User: How does a small helical binder grip a surface where exposed methionine, leucine and phenylalanine side chains lie among charged residues? The target is a nitroreductase from Sphingobium subterraneum.

Target: MDIILKAAVRAPDHGRLAPWRLTVIEGAAREKLGQAYVNLKRRLSPDQPSFDQGKELMKAFRAPTIIAVGVSIQEDHKVPAVEQIVAAGAAVQNMFLAAHALGLGAMWKTGDLAYDDNMKSLLGLKASDAIVALLFVGTPPKLPPAPVAELKGCVSWL

Starting binder: SAAQAFQTSRGLLEELIKDIRDFIENTDLSEEDRSDLRRVASRAKRVLRILMRDGSLTKAEKEEMYSLPDQYYATAARNGAQDDDN

Co-folded model of the target and the binder:
């Protein structure tokens, strides 16, 4: 875990703002994340008051470790907010590669929870801050999908 | 509260048992992986019976409960299970 967390802070960081805020969620603490999923579903689905809470709770237990990656955005800084967010995205990618190097699997999730003000408050973030990842770290998947990333339409020469 | 803790533990165990059953029924598994998943399900059912009998779990029983999804998802990942994209 320490190697993964250290990889995050080696990301390029315009202005050296250290905008990333990392929260490690393991063991019993995953119940707090699970309850956050339940509470979110309740708020988003007021017409379905008897939704399956067990299903929402289980989302937090799909890996033994979840790393929530927040961005403490300085809106008044000369470095634009988008570049602060991009720095945190680079940190997540570094953690993803570090997990792979350790023989672990990682899944980069966001979903509606990443935009929830109550989830931001749970992580000690302001409403104007961002959550860029819920990184689920655990047993690697057996076979990745075989999608082909093509350059067609993505590259231009000047 | 004690009532919330009971409902949370019950919800987690019931969902895990259901997810394991559905995965076994819908996935082509080796005999070893099928047996491993059935063992995880049996342990989850035992913990659920303790919860229903006693109304709560001891610290050791809660630690076992939290370990069962990890065991399930380790085997499921080996057999091509994937979480939702994004």
């Amino acid at each position: 875990m320490d190697i993964i967390l250290k990889a995050a802070v080696r990301a390029p960081d315009h202005g050296r703002l250290a905008p990333w805020r990392l929260t490690v969620i393991e063991g019993a603490a995953r119940e707090k994340l699970g309850q956050a999923y339940v509470n979110l579903k309740r708020r988003l689905s007021p017409d379905q008051p008897s939704f399956d809470q067990g299903k929402e709770l289980m989302k937090a237990f799909r890996a033994p470790t979840i790393i929530a990656v927040g961005v403490s955005i300085q809106e008044d800084h000369k470095v634009p907010a988008v570049e602060q967010i991009v720095a945190a995205g680079a940190a997540v990618q570094n953690m993803f590669l570090a997990a792979h190097a350790l023989g672990l699997g990682a899944m980069w999730k966001t979903g509606d929870l990443a935009y929830d003000d109550n989830m931001k408050s749970l992580l000690g973030l302001k409403a104007s801050d961002a959550i860029v990842a819920l990184l689920f770290v655990g047993t690697p998947p057996k076979l990745p999908p075989a999608p082909v990333a093509e350059l067609k339409g993505c590259v231009s020469w000047l | 509260s004690a009532a919330q803790a009971f409902q949370t533990s019950r919800g987690l165990l019931e969902e895990l048992i259901k997810d394991i059953r559905d995965f076994i029924e819908n996935t082509d598994l080796s005999e070893e992986d099928r047996s491993d998943l059935r063992r995880v399900a049996s342990r989850a059912k035992r913990v659920l019976r303790i919860l229903m009998r006693d109304g709560s779990l001891t610290k050791a029983e809660k630690e076992e409960m939290y370990s069962l999804p990890d065991q399930y998802y380790a085997t499921a990942a080996r057999n091509g299970a994937q979480d939702d994209d994004n």

Expert: It has to cover the greasy patch while leaving nearby charges access to water or a partner. Here, binder helices 1 and 3 meet target L57, M58 and F61, which are flanked by R30, E31, D52 and R62. Every structure and binding outcome discussed comes from modelling, not measurement. Each round edits the binder and compares it with the incumbent, the best design so far.

User: What does E15L do, in helix 1?

Expert: It comes out behind in the prediction. Leucine removes a like-charge clash with target D52 and still touches K55 and M58, but loses G54. This edge of the patch may be too polar for it.

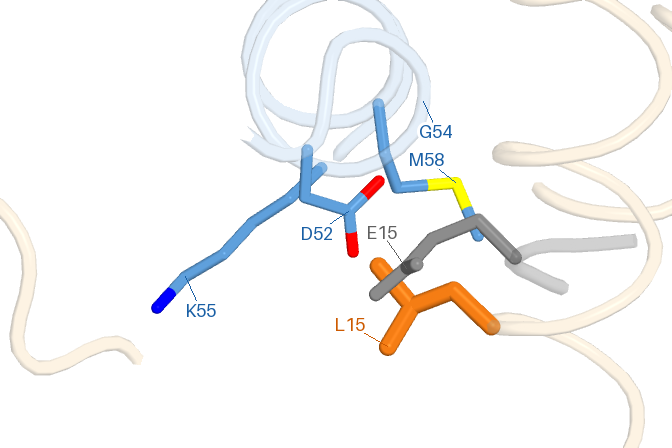
E15L beside target D52, G54, K55 and M58, with the old side chain gray, the new one orange and target residues blue. Each close-up shows one of several predicted models, with close polar atoms joined by dashes; some don't hold up in repeat predictions, and the text doesn't count them.

User: And D70E/A74I/A77G, in helix 3?

Expert: The modelled interaction gets weaker. E70 keeps the salt bridge to target R30, but I74 loses T139, and G77 gives up packing on P141 and a backbone hydrogen bond to K142. The edits' separate costs are unclear.

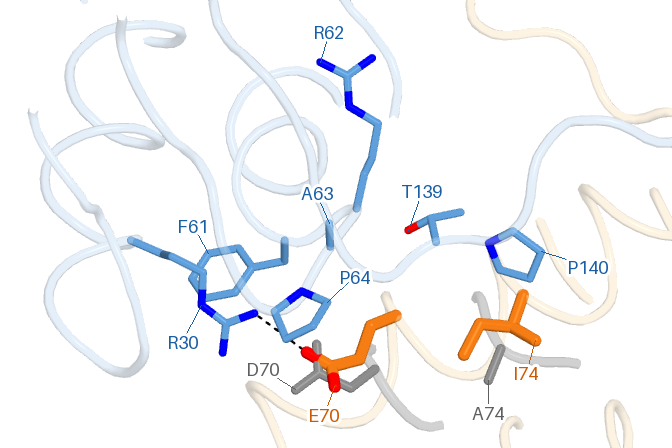
D70E and A74I with target R30, F61, P64 and T139.

User: How about Q82L, in the tail?

Expert: It ranks higher and becomes the incumbent. Glutamine only grazes target L143 and leucine has no lasting partner, so this residue's contacts don't explain the gain.

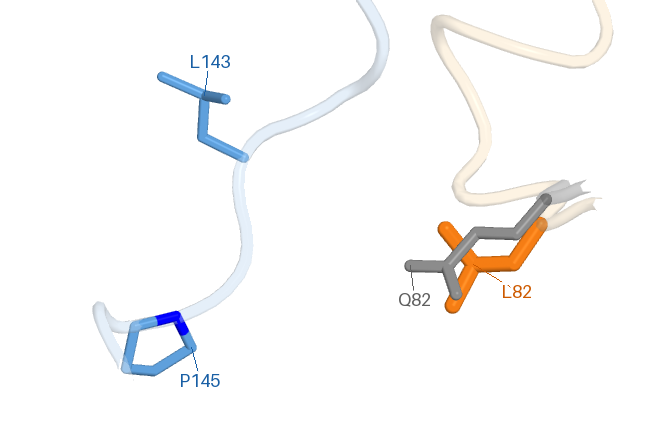
Q82L with target L143 and P145.

User: What happens with Y73Q/R78S/D83N?

Expert: Predicted affinity is lower. In helix 3, Q73 retains target R62 but loses the ring's contact with M58 and F61, while position 78 remains peripheral. In the tail, neutral N83 forfeits salt bridges to target R62 and K109. Either loss could matter.

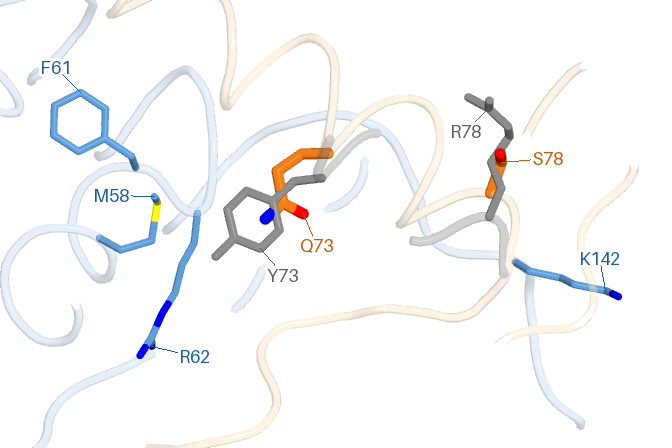
Y73Q and R78S with target M58, F61, R62 and K142.

User: What about Y66F, in helix 3?

Expert: That ranks lower. The ring still rests against target A28, E31 and F61, but without the hydroxyl its hydrogen bond to E31 disappears. This suggests the covered carboxylate needs a donor.

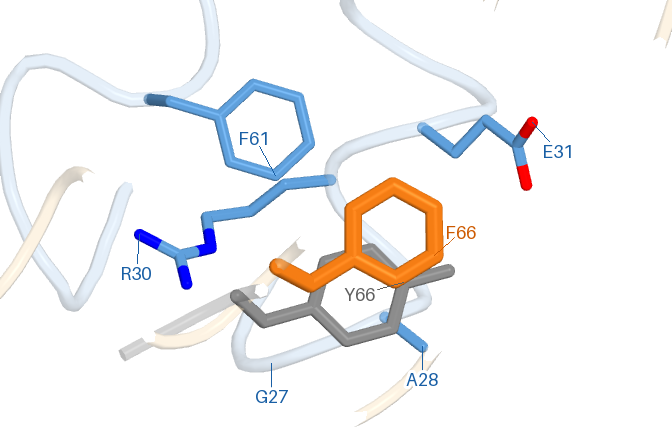
Y66F with target A28, R30, E31 and F61.

User: How does L12M fare, in helix 1?

Expert: It falls behind in the prediction. Methionine adds target L57 to leucine's contacts with M58 and F61, but binder T8, E15 and A77 lose packing. The less flexible leucine may seat the helix better.

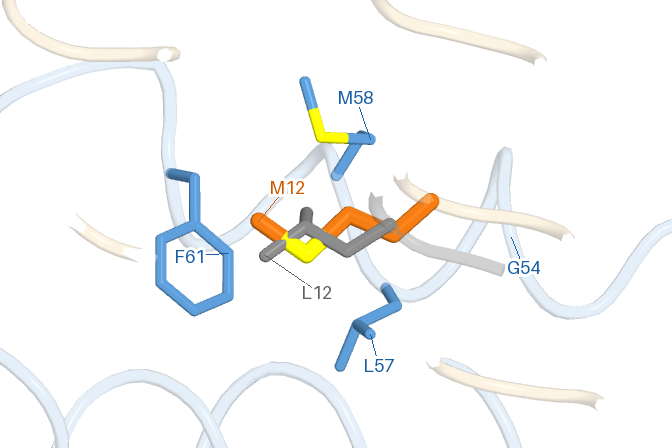
L12M with target L57, M58 and F61.

User: And E15H/Y66Q/A74Q?

Expert: The modelled interaction weakens. H15, Q66 and Q74 hydrogen-bond to target D52, E31 and T139 respectively. However, position 66 loses its ring and its packing on A28 and E31, and binder D70 loses its salt bridge to R30. The new bonds apparently don't compensate.

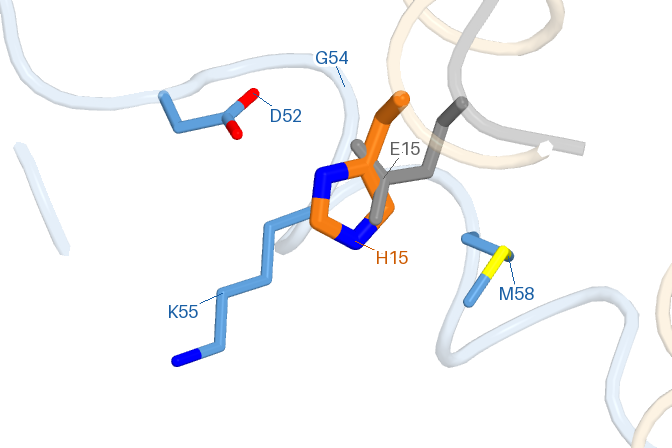
E15H with target D52, G54, K55 and M58.

User: What does T8V do, in helix 1?

Expert: Predicted affinity drops. Both side chains touch target E31 and L57, so the contacts offer no explanation. Valine replaces a hydroxyl with a methyl, which may be less welcome beside a carboxylate.

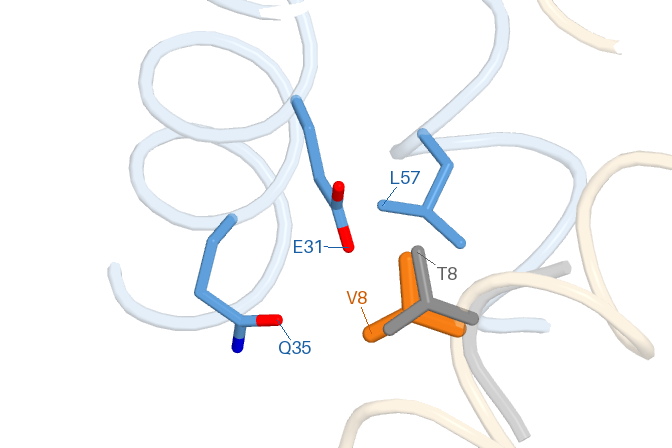
T8V with target E31, Q35 and L57.

User: What about D70E alone?

Expert: It ranks lower. The salt bridge to target R30 survives and a backbone hydrogen bond to F61 appears, but binder L12 and P69 both lose M58. The longer side chain may nudge the binder off that methionine.

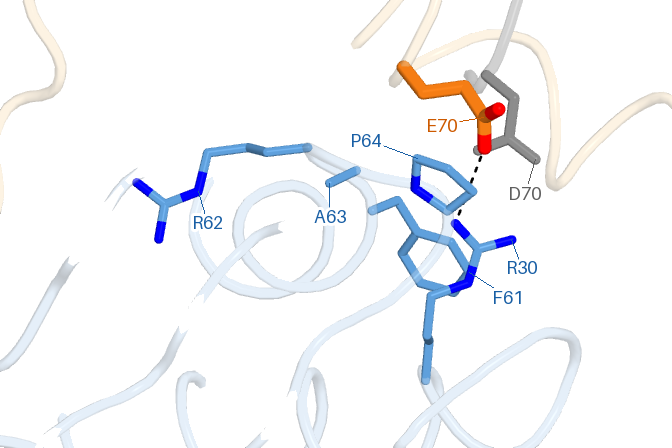
D70E with target R30, F61, A63 and P64.

User: And Y66W/P69M/Y73N, all in helix 3?

Expert: The prediction is about level, so the incumbent stays. W66 preserves a ring and a hydrogen bond to target E31, and M69 covers M58 and F61 as proline does. N73 trades packing on those two for a hydrogen bond to the F61 backbone. Gains and losses may cancel.

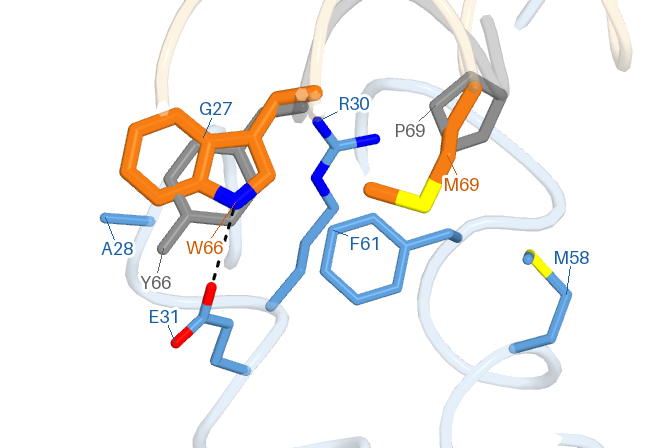
Y66W and P69M with target A28, E31, M58 and F61.

User: How does E15H do alone?

Expert: It comes out behind in the prediction. Histidine keeps target G54, K55 and M58, but forms no hydrogen bond to D52 this time. As with leucine, removing the charge clash isn't enough.

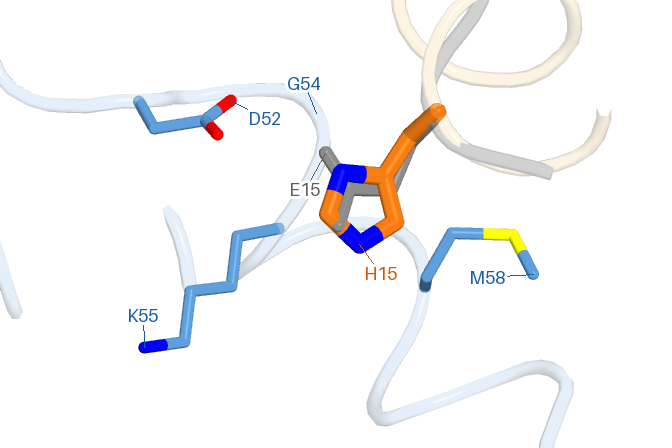
E15H with target D52, G54, K55 and M58.

User: What about T8I/L16I/D85E?

Expert: The modelled interaction is weaker. In helix 1, I8 still touches target E31 and L57, and I16 still touches M58. In the tail, E85 loses aspartate's salt bridge to target R62. That could contribute, as could losing the hydroxyl at position 8.

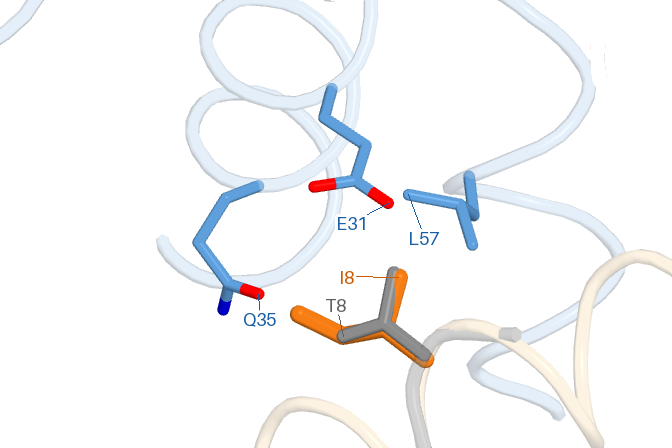
T8I with target E31, Q35 and L57.

User: What does P69I do?

Expert: It comes out far ahead in the prediction and becomes the incumbent. Its partners remain target M58 and F61, while binder L12 gains L57, Y66 gains G27, and K62 forms a salt bridge with E31. A few other contacts drop away. Isoleucine plausibly fills the patch better, and it restores a backbone NH that proline denies helix 3.

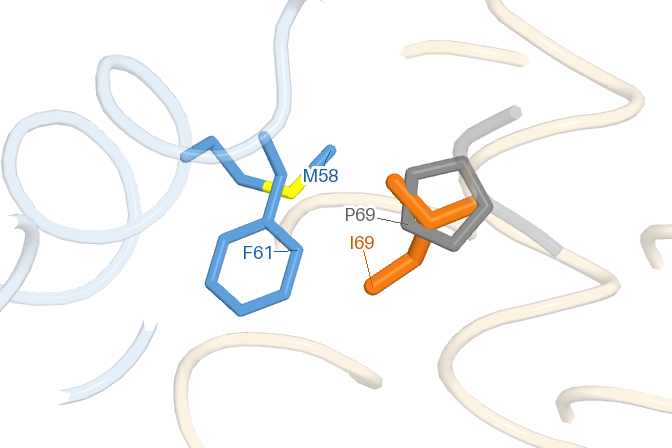
P69I with target M58 and F61.

User: And E15S?

Expert: Predicted affinity barely changes, and the edit isn't kept. Serine sheds the clash with target D52 and hydrogen-bonds to the G54 backbone, but loses K55. Binder K62 also loses its bridge to E31. A small polar residue seems tolerable here.

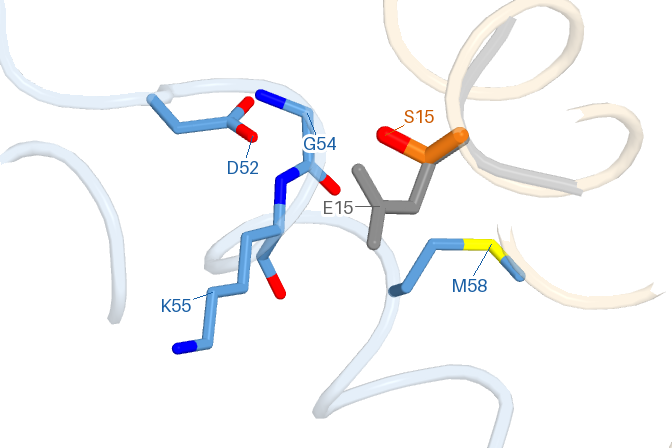
E15S with target D52, G54, K55 and M58.

User: What happens with A76L/D83P/N86D?

Expert: The design ranks higher, and all three edits carry forward. P83 surrenders salt bridges to target R62 and K109, but the previously marginal position 86 takes them over, also hydrogen-bonding to Y37 and touching K59. In helix 3, L76 has no stable target contact, though binder Y72 now reaches M58. The acid may be better placed, but no edit can be credited alone.

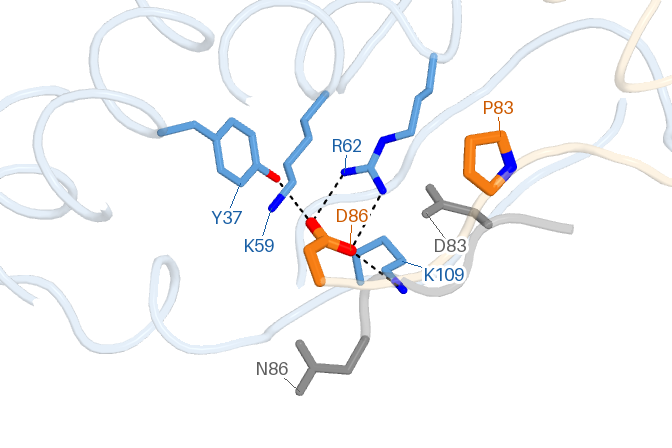
N86D and D83P with target Y37, K59, R62 and K109, the old binder overlaid on the new pose.

User: How about A74T?

Expert: It ranks about the same, leaving the incumbent in place. Alanine only brushes target T139, whereas threonine lies against it and forms a hydrogen bond. That bond may merely replace one to water.

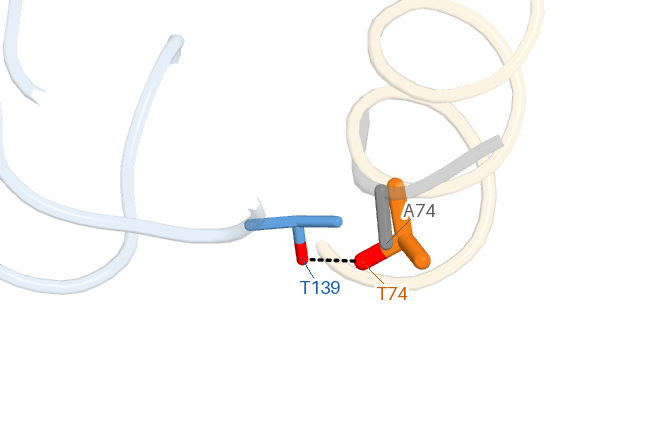
A74T with target T139.

User: And K62E/Y73L/R78K, in helix 3?

Expert: Predicted affinity is much lower. L73 touches target R62 and A63 but leaves M58 and F61. Positions 62 and 78 lose already faint contacts, and binder A77 loses its backbone bond to K142. Uncovering the patch is a plausible cost, though the edits aren't separated.

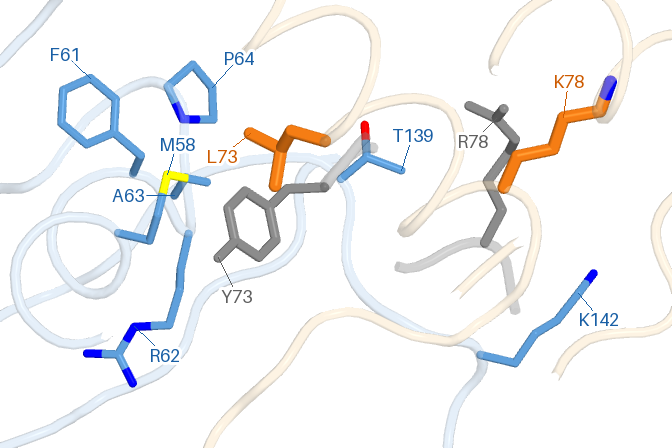
Y73L and R78K with target M58, F61, R62 and K142.

User: What about I69Y/D70E/A77I?

Expert: The modelled interaction gets much weaker. The pose shifts, with Y69 keeping target M58 but losing F61. E70 still pairs with R30, while I77 trades T139 and the K142 backbone bond for M107 and P140. Binder T8 and L12 both leave L57. The combined bulk may prevent the helices from seating together.

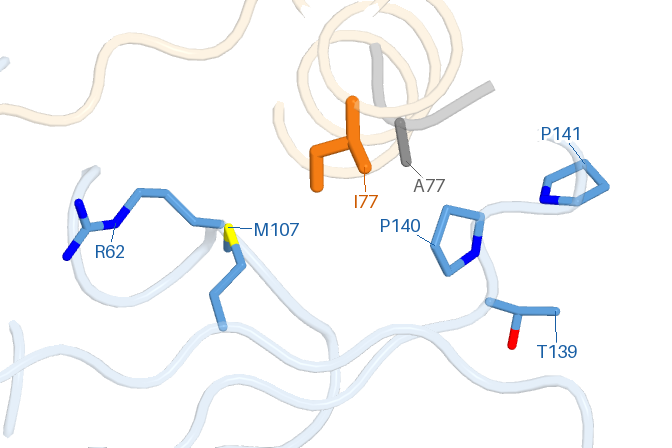
A77I with target R62, M107, T139, P140 and P141.

User: Which design is best overall?

Expert: The one carrying P69I/A76L/Q82L/D83P/N86D. It ranks far higher than the start, with a confidently predicted interface.

Final binder: SAAQAFQTSRGLLEELIKDIRDFIENTDLSEEDRSDLRRVASRAKRVLRILMRDGSLTKAEKEEMYSLIDQYYATLARNGALPDDD

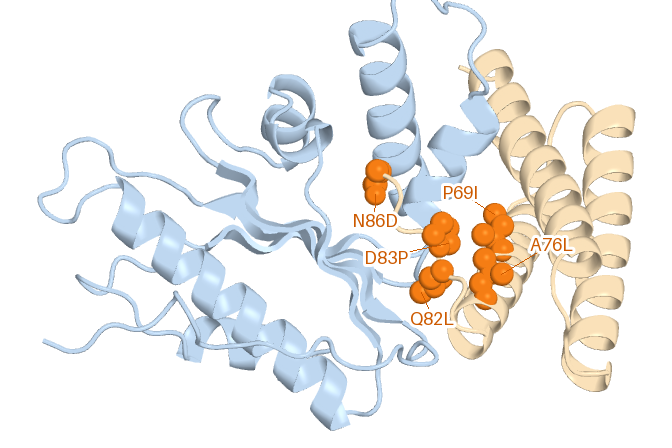
The final complex, with the target pale blue, the binder pale orange and side chains that differ from the start as orange spheres.

User: So what does this target want from a binder?

Expert: The predictions favor hydrophobic cover over target L57, M58 and F61, supplied by binder L12, L16, I69, Y72 and Y73. Isoleucine at 69 has the strongest support. Tyrosine at 73 is the cautious choice, since its replacements appear only in combinations, with level or lower rankings.

Around that patch, they favor a ring that donates a hydrogen bond to target E31 at binder position 66, threonine at 8, and aspartate at 70 facing target R30. Alanine at 77 accompanies a backbone bond to target K142. An acidic tail suits target R62 and K109, with binder D86 filling that role in the best design.

They disfavor valine at binder position 8, methionine at 12, leucine or histidine at 15, phenylalanine at 66 and glutamate at 70. Adding bulk at 69, 70 and 77 together also fares poorly, and extra hydrogen bonds at the rim don't by themselves raise predicted affinity.